# Strand contacts between a minibinder and a fucolectin-1-like protein

Target, a fucolectin-1-like protein from Cyprinoidei: MEHSPWWRVDLMGVYSINKVTIANRKCCGKLISGAQIRIGNSLHSNGNNNQLAATIWSIPNGGTETYEFKPIKGRYVNIVLPGKRRILSMCEVEVYGGE

Starting minibinder, 94 residues: MKEFKTIEELKAYLRERYPGIRFVFAEFGGRLMVAPLAGPNLEVRASYESDNFYDPDEKARGVRVTVRYDEEARVYRVVLFRYDPATDRFVRVD

Folding the sequences together gives this model.
């Protein structure tokens, strides 16, 4: 359990990001509810204060959900679960975009 | 095997060692996964069930990088691999 646990990928360059896919665990799938997808160029607050692309409200146990949004230019893509005593857990994260 | 005290040292090393290859770096819970990018389209997949950063671009670039953080020594331990098309396998180069 952590305070606002997060996942981050550094793309080492700015990309136009338009889609993120998340594969959830087969058990305890409610743990990810409320997680935020953040995209931008700042590492302030570990990148967790960059532009909000989507909020993850519900992914069934063992399910996969794709979040498409208007393209956001960014070097960093974060998944952060705000709050106290949180557990961020998922099986796969996929990030899609282009130059 | 190479050792680095910081992720930034590793980033600098890979940029110098492979100047034509862009790598992406995924951090999660103190773990670091590294993979090359091959094409103009961005497609990054990180899997946490198999302890592998799955990226189909490794064969296209001919490079694989594995990273493990040694908490006692406080270093990232890195192994470099080259793709061998004759055997369809990655072979260690350091």
């Amino acid at each position: 359990m952590e305070h606002s646990p997060w996942w981050r990928v550094d793309l080492m360059g700015v990309y136009s990001i338009n889609k993120v896919t998340i594969a959830n665990r087969k058990c305890c799938g409610k743990l990810i509810s409320g997680a935020q997808i953040r995209i931008g160029n700042s590492l302030h607050s570990n990148g967790n204060n960059n532009q909000l692309a989507a909020t993850i409200w519900s992914i069934p146990n063992g399910g996969t959900e794709t979040y498409e949004f208007k393209p956001i230019k960014g070097r960093y893509v974060n998944i952060v679960l705000p709050g106290k005593r949180r557990i961020l857990s998922m099986c796969e994260v996929e990030v899609y975009g282009g130059e | 095997m190479k050792e680095f005290k910081t992720i930034e040292e590793l980033k600098a090393y890979l940029r110098e060692r492979y100047p034509g290859i862009r790598f992406v770096f995924a951090e999660f819970g103190g773990r670091l996964m590294v993979a090359p990018l091959a094409g103009p389209n961005l497609e990054v997949r990180a899997s946490y069930e198999s302890d592998n950063f799955y990226d189909p671009d490794e064969k296209a670039r001919g490079v694989r990088v594995t990273v493990r953080y040694d908490e006692e020594a406080r270093v990232y331990r890195v192994v470099l691999f080259r793709y061998d098309p004759a055997t369809d396998r990655f072979v260690r180069v350091d």

The site centred on two stretches of the target, Trp6 to Met12 and Leu88 to Gly97, with Tyr15 alongside. Binder strand 2 made backbone hydrogen bonds to the first stretch, while strand 4 and the following loop paired with the second. Binder helix 1 reached target Asp10 and Met12.

All structures and binding effects described here were computed, not measured. Each round applied substitutions to the incumbent, the best design up to that point.

## Helix 1 and the two pairing strands

Round 1 made K11V and R15P in helix 1. Binder Lys11 had formed a salt bridge with target Asp10, rested against Met12 and sat near the like charge of Arg75, while binder Arg15 had grazed Met12. The variant ranked lower than the starting design. Val11 kept only the Met12 contact, and Pro15 had no lasting partner. The lost salt bridge or proline's disruption of the helix could have been responsible.

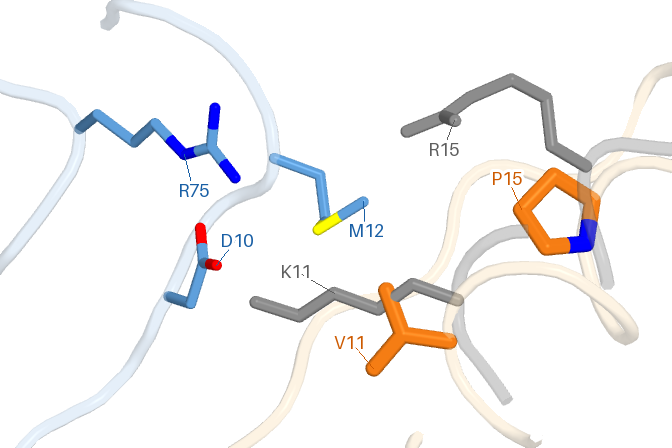
K11V and R15P beside target Asp10, Met12 and Arg75, with old side chains in gray, new ones in orange and target residues in blue. In every panel, a dashed line is a polar contact in that particular model; the text follows the consensus of the predictions, so the two can differ.

Round 2 combined F25R, E43G and E49D. Binder Phe25 had paired its backbone with target Asp10 and lain against Met12, while Glu43 and Glu49 had touched target Tyr96 and Cys91, respectively. This design was predicted to bind far more weakly and was dropped. It could not be placed reliably on the target. Losing an aromatic contact and putting flexible glycine in a strand were both plausible causes.

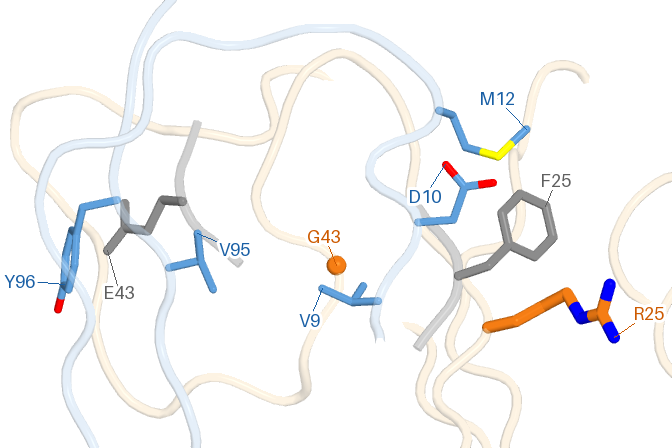
F25R and E43G with target Val9, Asp10, Met12, Val95 and Tyr96.

Round 3 introduced R45M, S47K and E49R. Binder Arg45 had formed a salt bridge with target Glu94, and Ser47 and Glu49 had contacted target Glu92 and Cys91. The variant ranked higher and became the incumbent. Met45 lay against target Tyr15 and Val95 through Gly97, bonding to the Val95 backbone. Lys47 made only glancing contacts, and Arg49 formed a salt bridge with target Glu92. Binder Ala46 switched its backbone bond from target Val93 to Val95, suggesting that strand 4 had slid. The added positive charge probably suited this acidic edge, although no substitution could be credited alone.

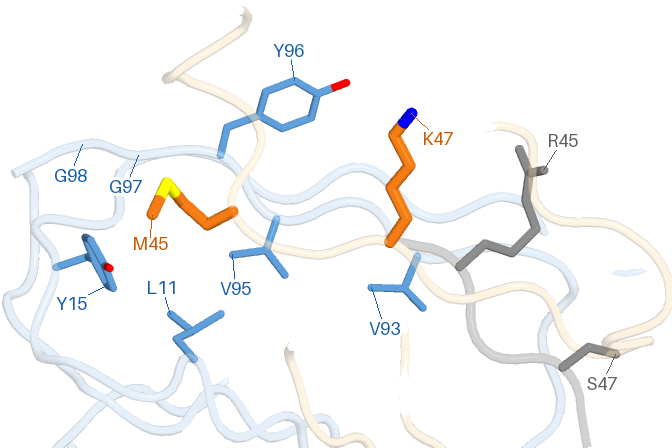
R45M and S47K near target Tyr15, Val93 and Val95 to Gly98, with the old binder laid onto the new pose.

Round 4 tested E27D alone. Binder Glu27 had touched target Trp6 and held Arg8 through both a backbone hydrogen bond and a salt bridge. The design ranked far lower, and no dependable pose emerged. With the charge unchanged, aspartate may have been too short to meet Arg8 well, or less suited to a strand.

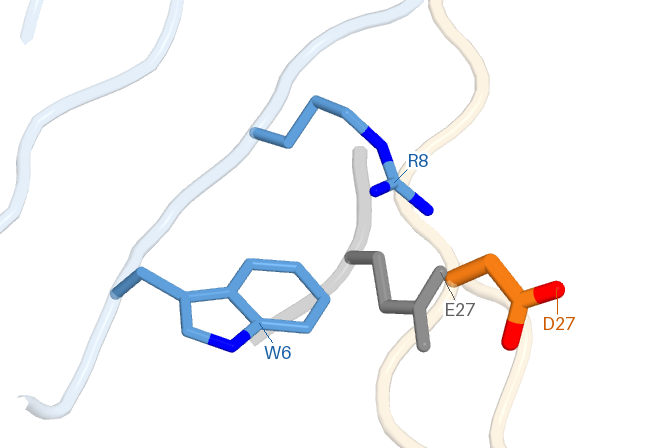
E27D beside target Trp6 and Arg8, with the variant laid onto the earlier pose.

Round 5 paired K11M with A46N. Binder Lys11 had bridged to target Asp10, and Ala46 had nestled against target Val9 and Val95, pairing with the latter's backbone. The variant was predicted to bind far more weakly. Met11 retained only target Met12, and Asn46 merely brushed target Val93. A larger polar side chain probably fitted poorly among the valines, though the missing salt bridge may also have mattered.

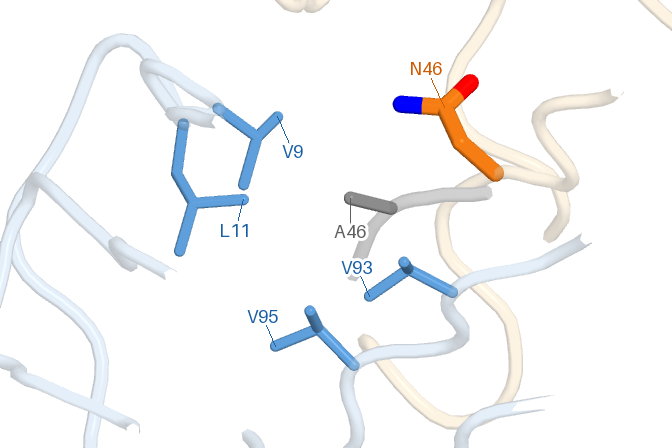
A46N among target Val9, Leu11, Val93 and Val95.

In round 6, R49A replaced the binder arginine that had formed a salt bridge with target Glu92. The result ranked far below the incumbent and had no trustworthy placement. The charge pair had probably anchored the loop after strand 4 in this incumbent.

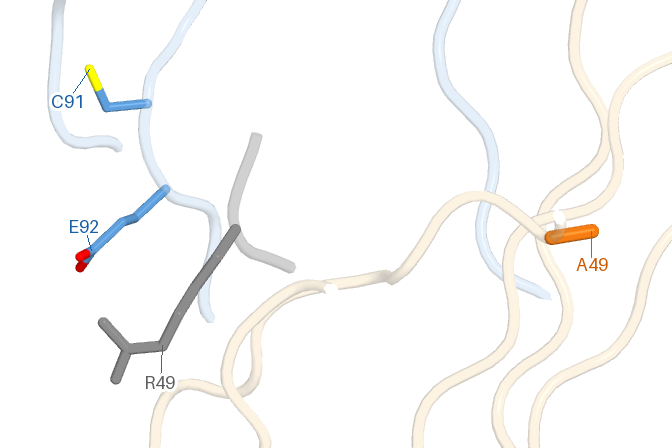
R49A near target Cys91 and Glu92, with the variant superimposed on the earlier pose.

Round 7 made F25L, E27P and V44A. Binder Phe25 and Glu27 had paired with the backbone of target Asp10 and Arg8, and Val44 had leaned on target Tyr96. The design was predicted to bind far more weakly, and its pose was uncertain. Proline lacks both an amide hydrogen for strand pairing and a charge for Arg8, which made it a likely cause, but the other two substitutions also removed nonpolar surface.

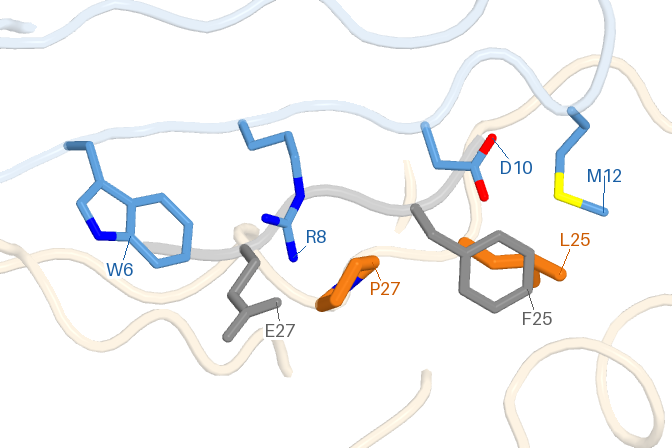
E27P and F25L with target Trp6, Arg8, Asp10 and Met12, the variant laid onto the earlier pose.

## Helix 1, the loop at position 22 and nearby strands

Round 8 brought together K11I, R22I and K47V. Binder Lys11 had paired with target Asp10, Arg22 had skimmed target Tyr15, and Lys47 had lightly touched target Val93 and Glu94. The variant ranked far lower. No reliable complex was available to explain why, but removing three positive charges may have reduced attraction to the site's acidic residues.

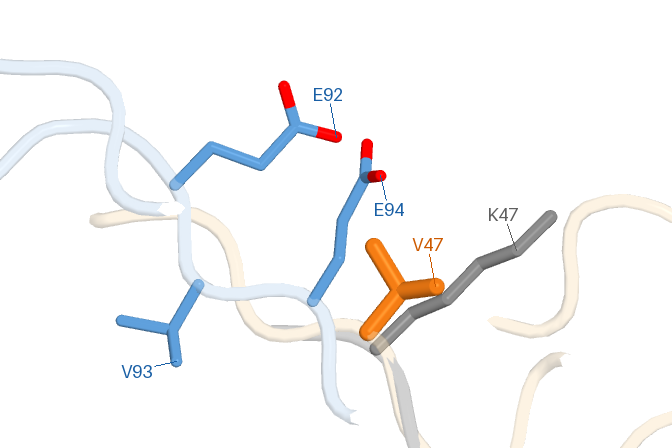
K47V beside target Glu92, Val93 and Glu94.

Round 9 made the single substitution R22Y, where the binder's arginine had only marginal contact with target Tyr15. This design was predicted to bind far more weakly. The binder shifted on the target, and Tyr22 found no stable partner. The small contact that was lost did not explain so large an effect.

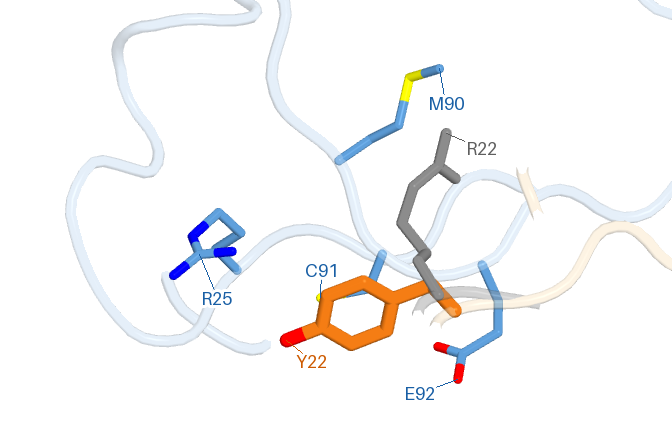
R22Y with target Arg25, Met90, Cys91 and Glu92, the old binder laid onto the new pose.

Round 10 tried K11L and A26H. Binder Lys11 had engaged target Asp10 and Met12, while Ala26 had just reached target Trp7, Arg8 and Val9. The variant ranked lower, leaving the round 3 design in place. His26 settled against target Val9 and Lys47 gained a salt bridge to target Glu94, but the new leucine kept only Met12. As with valine and methionine at that position, losing the Asp10 bridge may have outweighed any relief from repulsion by target Arg75.

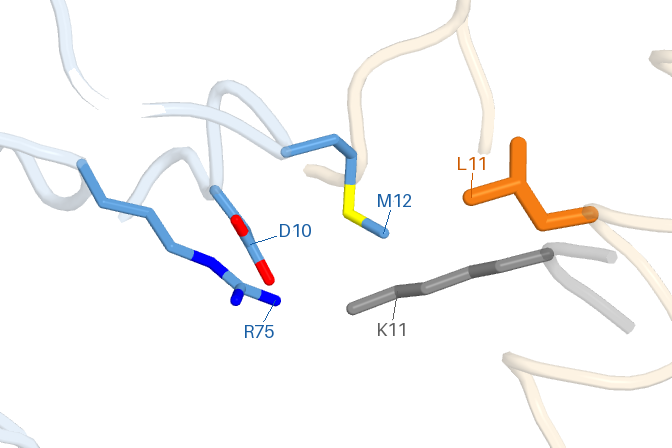
K11L beside target Asp10, Met12 and Arg75.

## Strand 4 and the surface around target Trp7

Round 11 tested E43H. In the incumbent, binder Glu43 had made a backbone hydrogen bond to target Gly97. The variant was predicted to bind far more tightly and was carried forward. His43 hydrogen-bonded to target Glu94 and Tyr96 and rested against the tyrosine. Binder Ala46 regained its backbone bond to target Val93, suggesting a return to the original strand alignment. Replacing an acid with a ring able to donate a hydrogen bond probably turned repulsion from Glu94 into a useful contact.

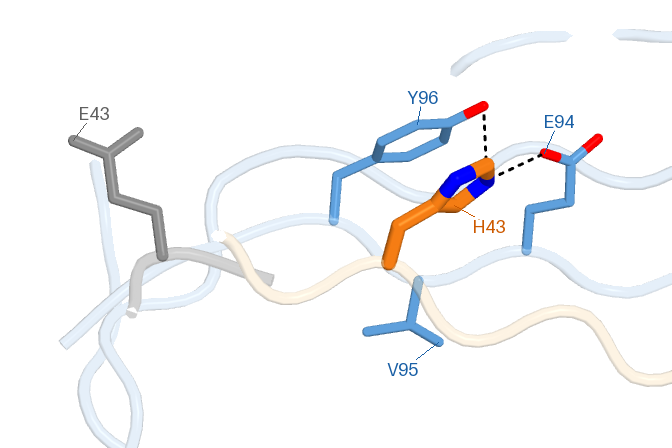
E43H with target Glu94, Val95 and Tyr96, the old binder superimposed on the new pose.

Round 12 combined F28H, A46S and K47L. Binder Phe28 had sat against target Trp7, Leu88 and Met90, Ala46 had paired with target Val93, and Lys47 had touched target Glu92. The design ranked lower. His28 kept Trp7 and Leu88 and bonded to the Leu88 backbone, but lost Met90. Ser46 preserved the strand pairing, Leu47 contacted Trp7 instead of Glu92, and binder His43 lost its bond to target Glu94. The nonpolar patch may have preferred phenylalanine, though that substitution was not isolated.

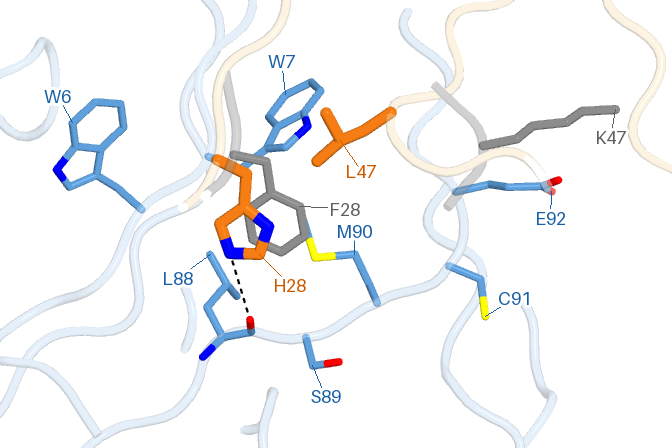
F28H and K47L near target Trp7, Leu88, Met90 and Glu92.

Round 13 made K47S, Y48L and L80N. Binder Lys47 had contacted target Glu92, Tyr48 had touched and hydrogen-bonded to target Trp7 and Cys91, and Leu80 had no regular target contact. The variant ranked far below the incumbent. Leu48 kept the backbone bond to Cys91 and reached target Met90, but lost the hydrogen bond to Trp7. Ser47 scarcely met the target, and binder Phe28 lost Met90. These losses may have loosened this end of the interface, while Asn80, still without a target partner, may have unsettled the binder's fold.

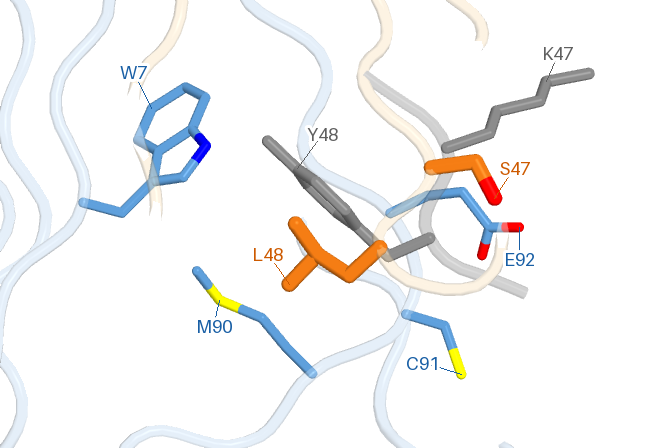
Y48L and K47S with target Trp7, Met90, Cys91 and Glu92.

Round 14 paired A26I with M45R, which restored a starting residue. Binder Ala26 had touched target Trp7 and Val9, and Met45 had lain against target Glu94. Predicted to bind more tightly, this design became the incumbent. Ile26 kept both partners, while Arg45 only brushed target Val93 and Glu94. Binder Glu27 and Val44 gained packing against target Trp6 and Val95, respectively. Isoleucine, a good strand former, plausibly filled the space better than alanine, but its effect could not be separated from the reversion.

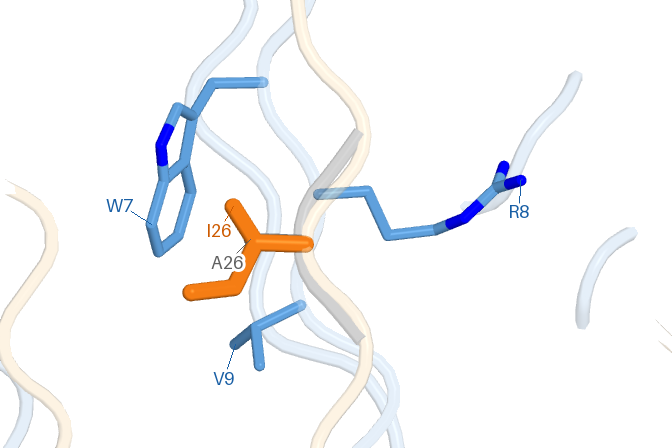
A26I beside target Trp7, Arg8 and Val9.

## Around target Leu11, Met12 and Tyr15

Round 15 introduced F23L and F25H. Binder Phe23 had grazed target Leu11 and Met12, and Phe25 had covered Met12 while pairing with target Asp10. The variant ranked far lower and gave no credible pose. The earlier designs that replaced Phe25 had done the same, hinting that its large nonpolar ring mattered, although each carried other substitutions.

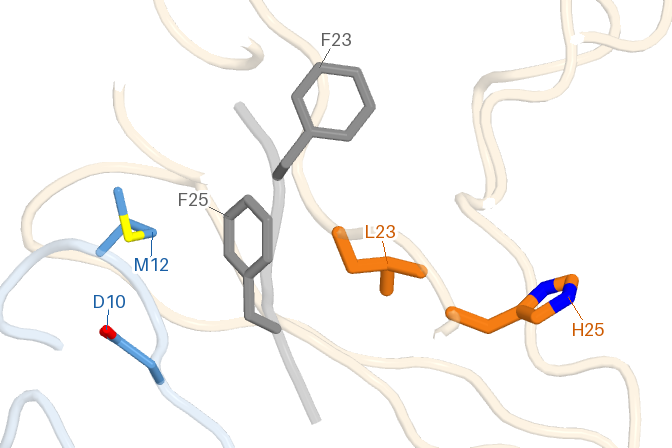
F25H and F23L near target Asp10 and Met12, with the variant laid onto the earlier pose.

Round 16 made L42Y and R45Q. Binder Leu42 had fitted against target Leu11, Tyr15 and Gly97, bonding to the Gly97 backbone, and Arg45 had skimmed target Val93 and Glu94. The design was predicted to bind far more weakly. Tyr42 now paired with target Val95 and Ala46 with target Cys91, while Gln45 touched target Glu92. Binder His43 lost target Tyr96, and Val44 lost its backbone bond. Strand 4 appeared to have slipped by two residues, perhaps to accommodate the bulkier tyrosine.

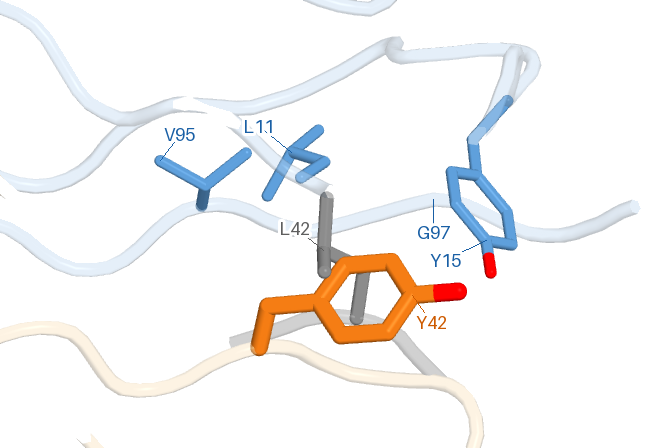
L42Y with target Leu11, Tyr15, Val95 and Gly97, the old binder laid onto the new pose.

## The whole interface

The round 14 design was the best overall and ranked far higher than the start. It carried A26I, E43H, S47K and E49R, and its interface was predicted with confidence.

Final sequence: MKEFKTIEELKAYLRERYPGIRFVFIEFGGRLMVAPLAGPNLHVRAKYRSDNFYDPDEKARGVRVTVRYDEEARVYRVVLFRYDPATDRFVRVD

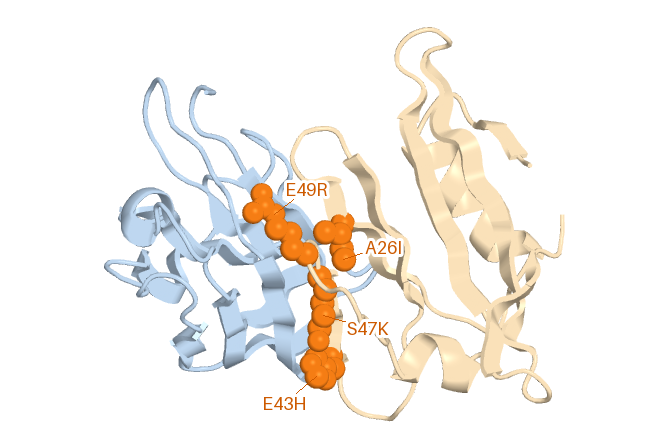
The final complex, with the target in pale blue, the binder in pale orange and side chains that differ from the start as orange spheres.

The predictions favored a binder that paired its backbone with both target stretches. On binder strand 2, they favored aromatic Phe25 over target Met12, branched nonpolar Ile26 against target Trp7 and Val9, glutamate at position 27 for target Arg8, and Phe28 on the patch formed by target Trp7, Leu88 and Met90. Nearby, binder Lys11 supplied a charge for target Asp10, and Arg22 ended up engaging target Tyr15 and Glu99.

Along strand 4 and its loop, they favored aliphatic Leu42 and Val44, histidine at position 43 for target Glu94 and Tyr96, small Ala46, and Tyr48 for target Trp7. A positive charge for target Glu92 also appeared useful. Lys47 supplied it in the final model, where Arg49 instead sat near the like charge of target Arg25.

The clearest things to avoid were shortening binder Glu27, putting tyrosine at position 22, and removing the basic partner of target Glu92. Less directly, the combined substitutions argued against nonpolar residues at binder position 11, polar ones at 46, replacements for Phe25, extra bulk at 42, and proline or glycine in the pairing strands.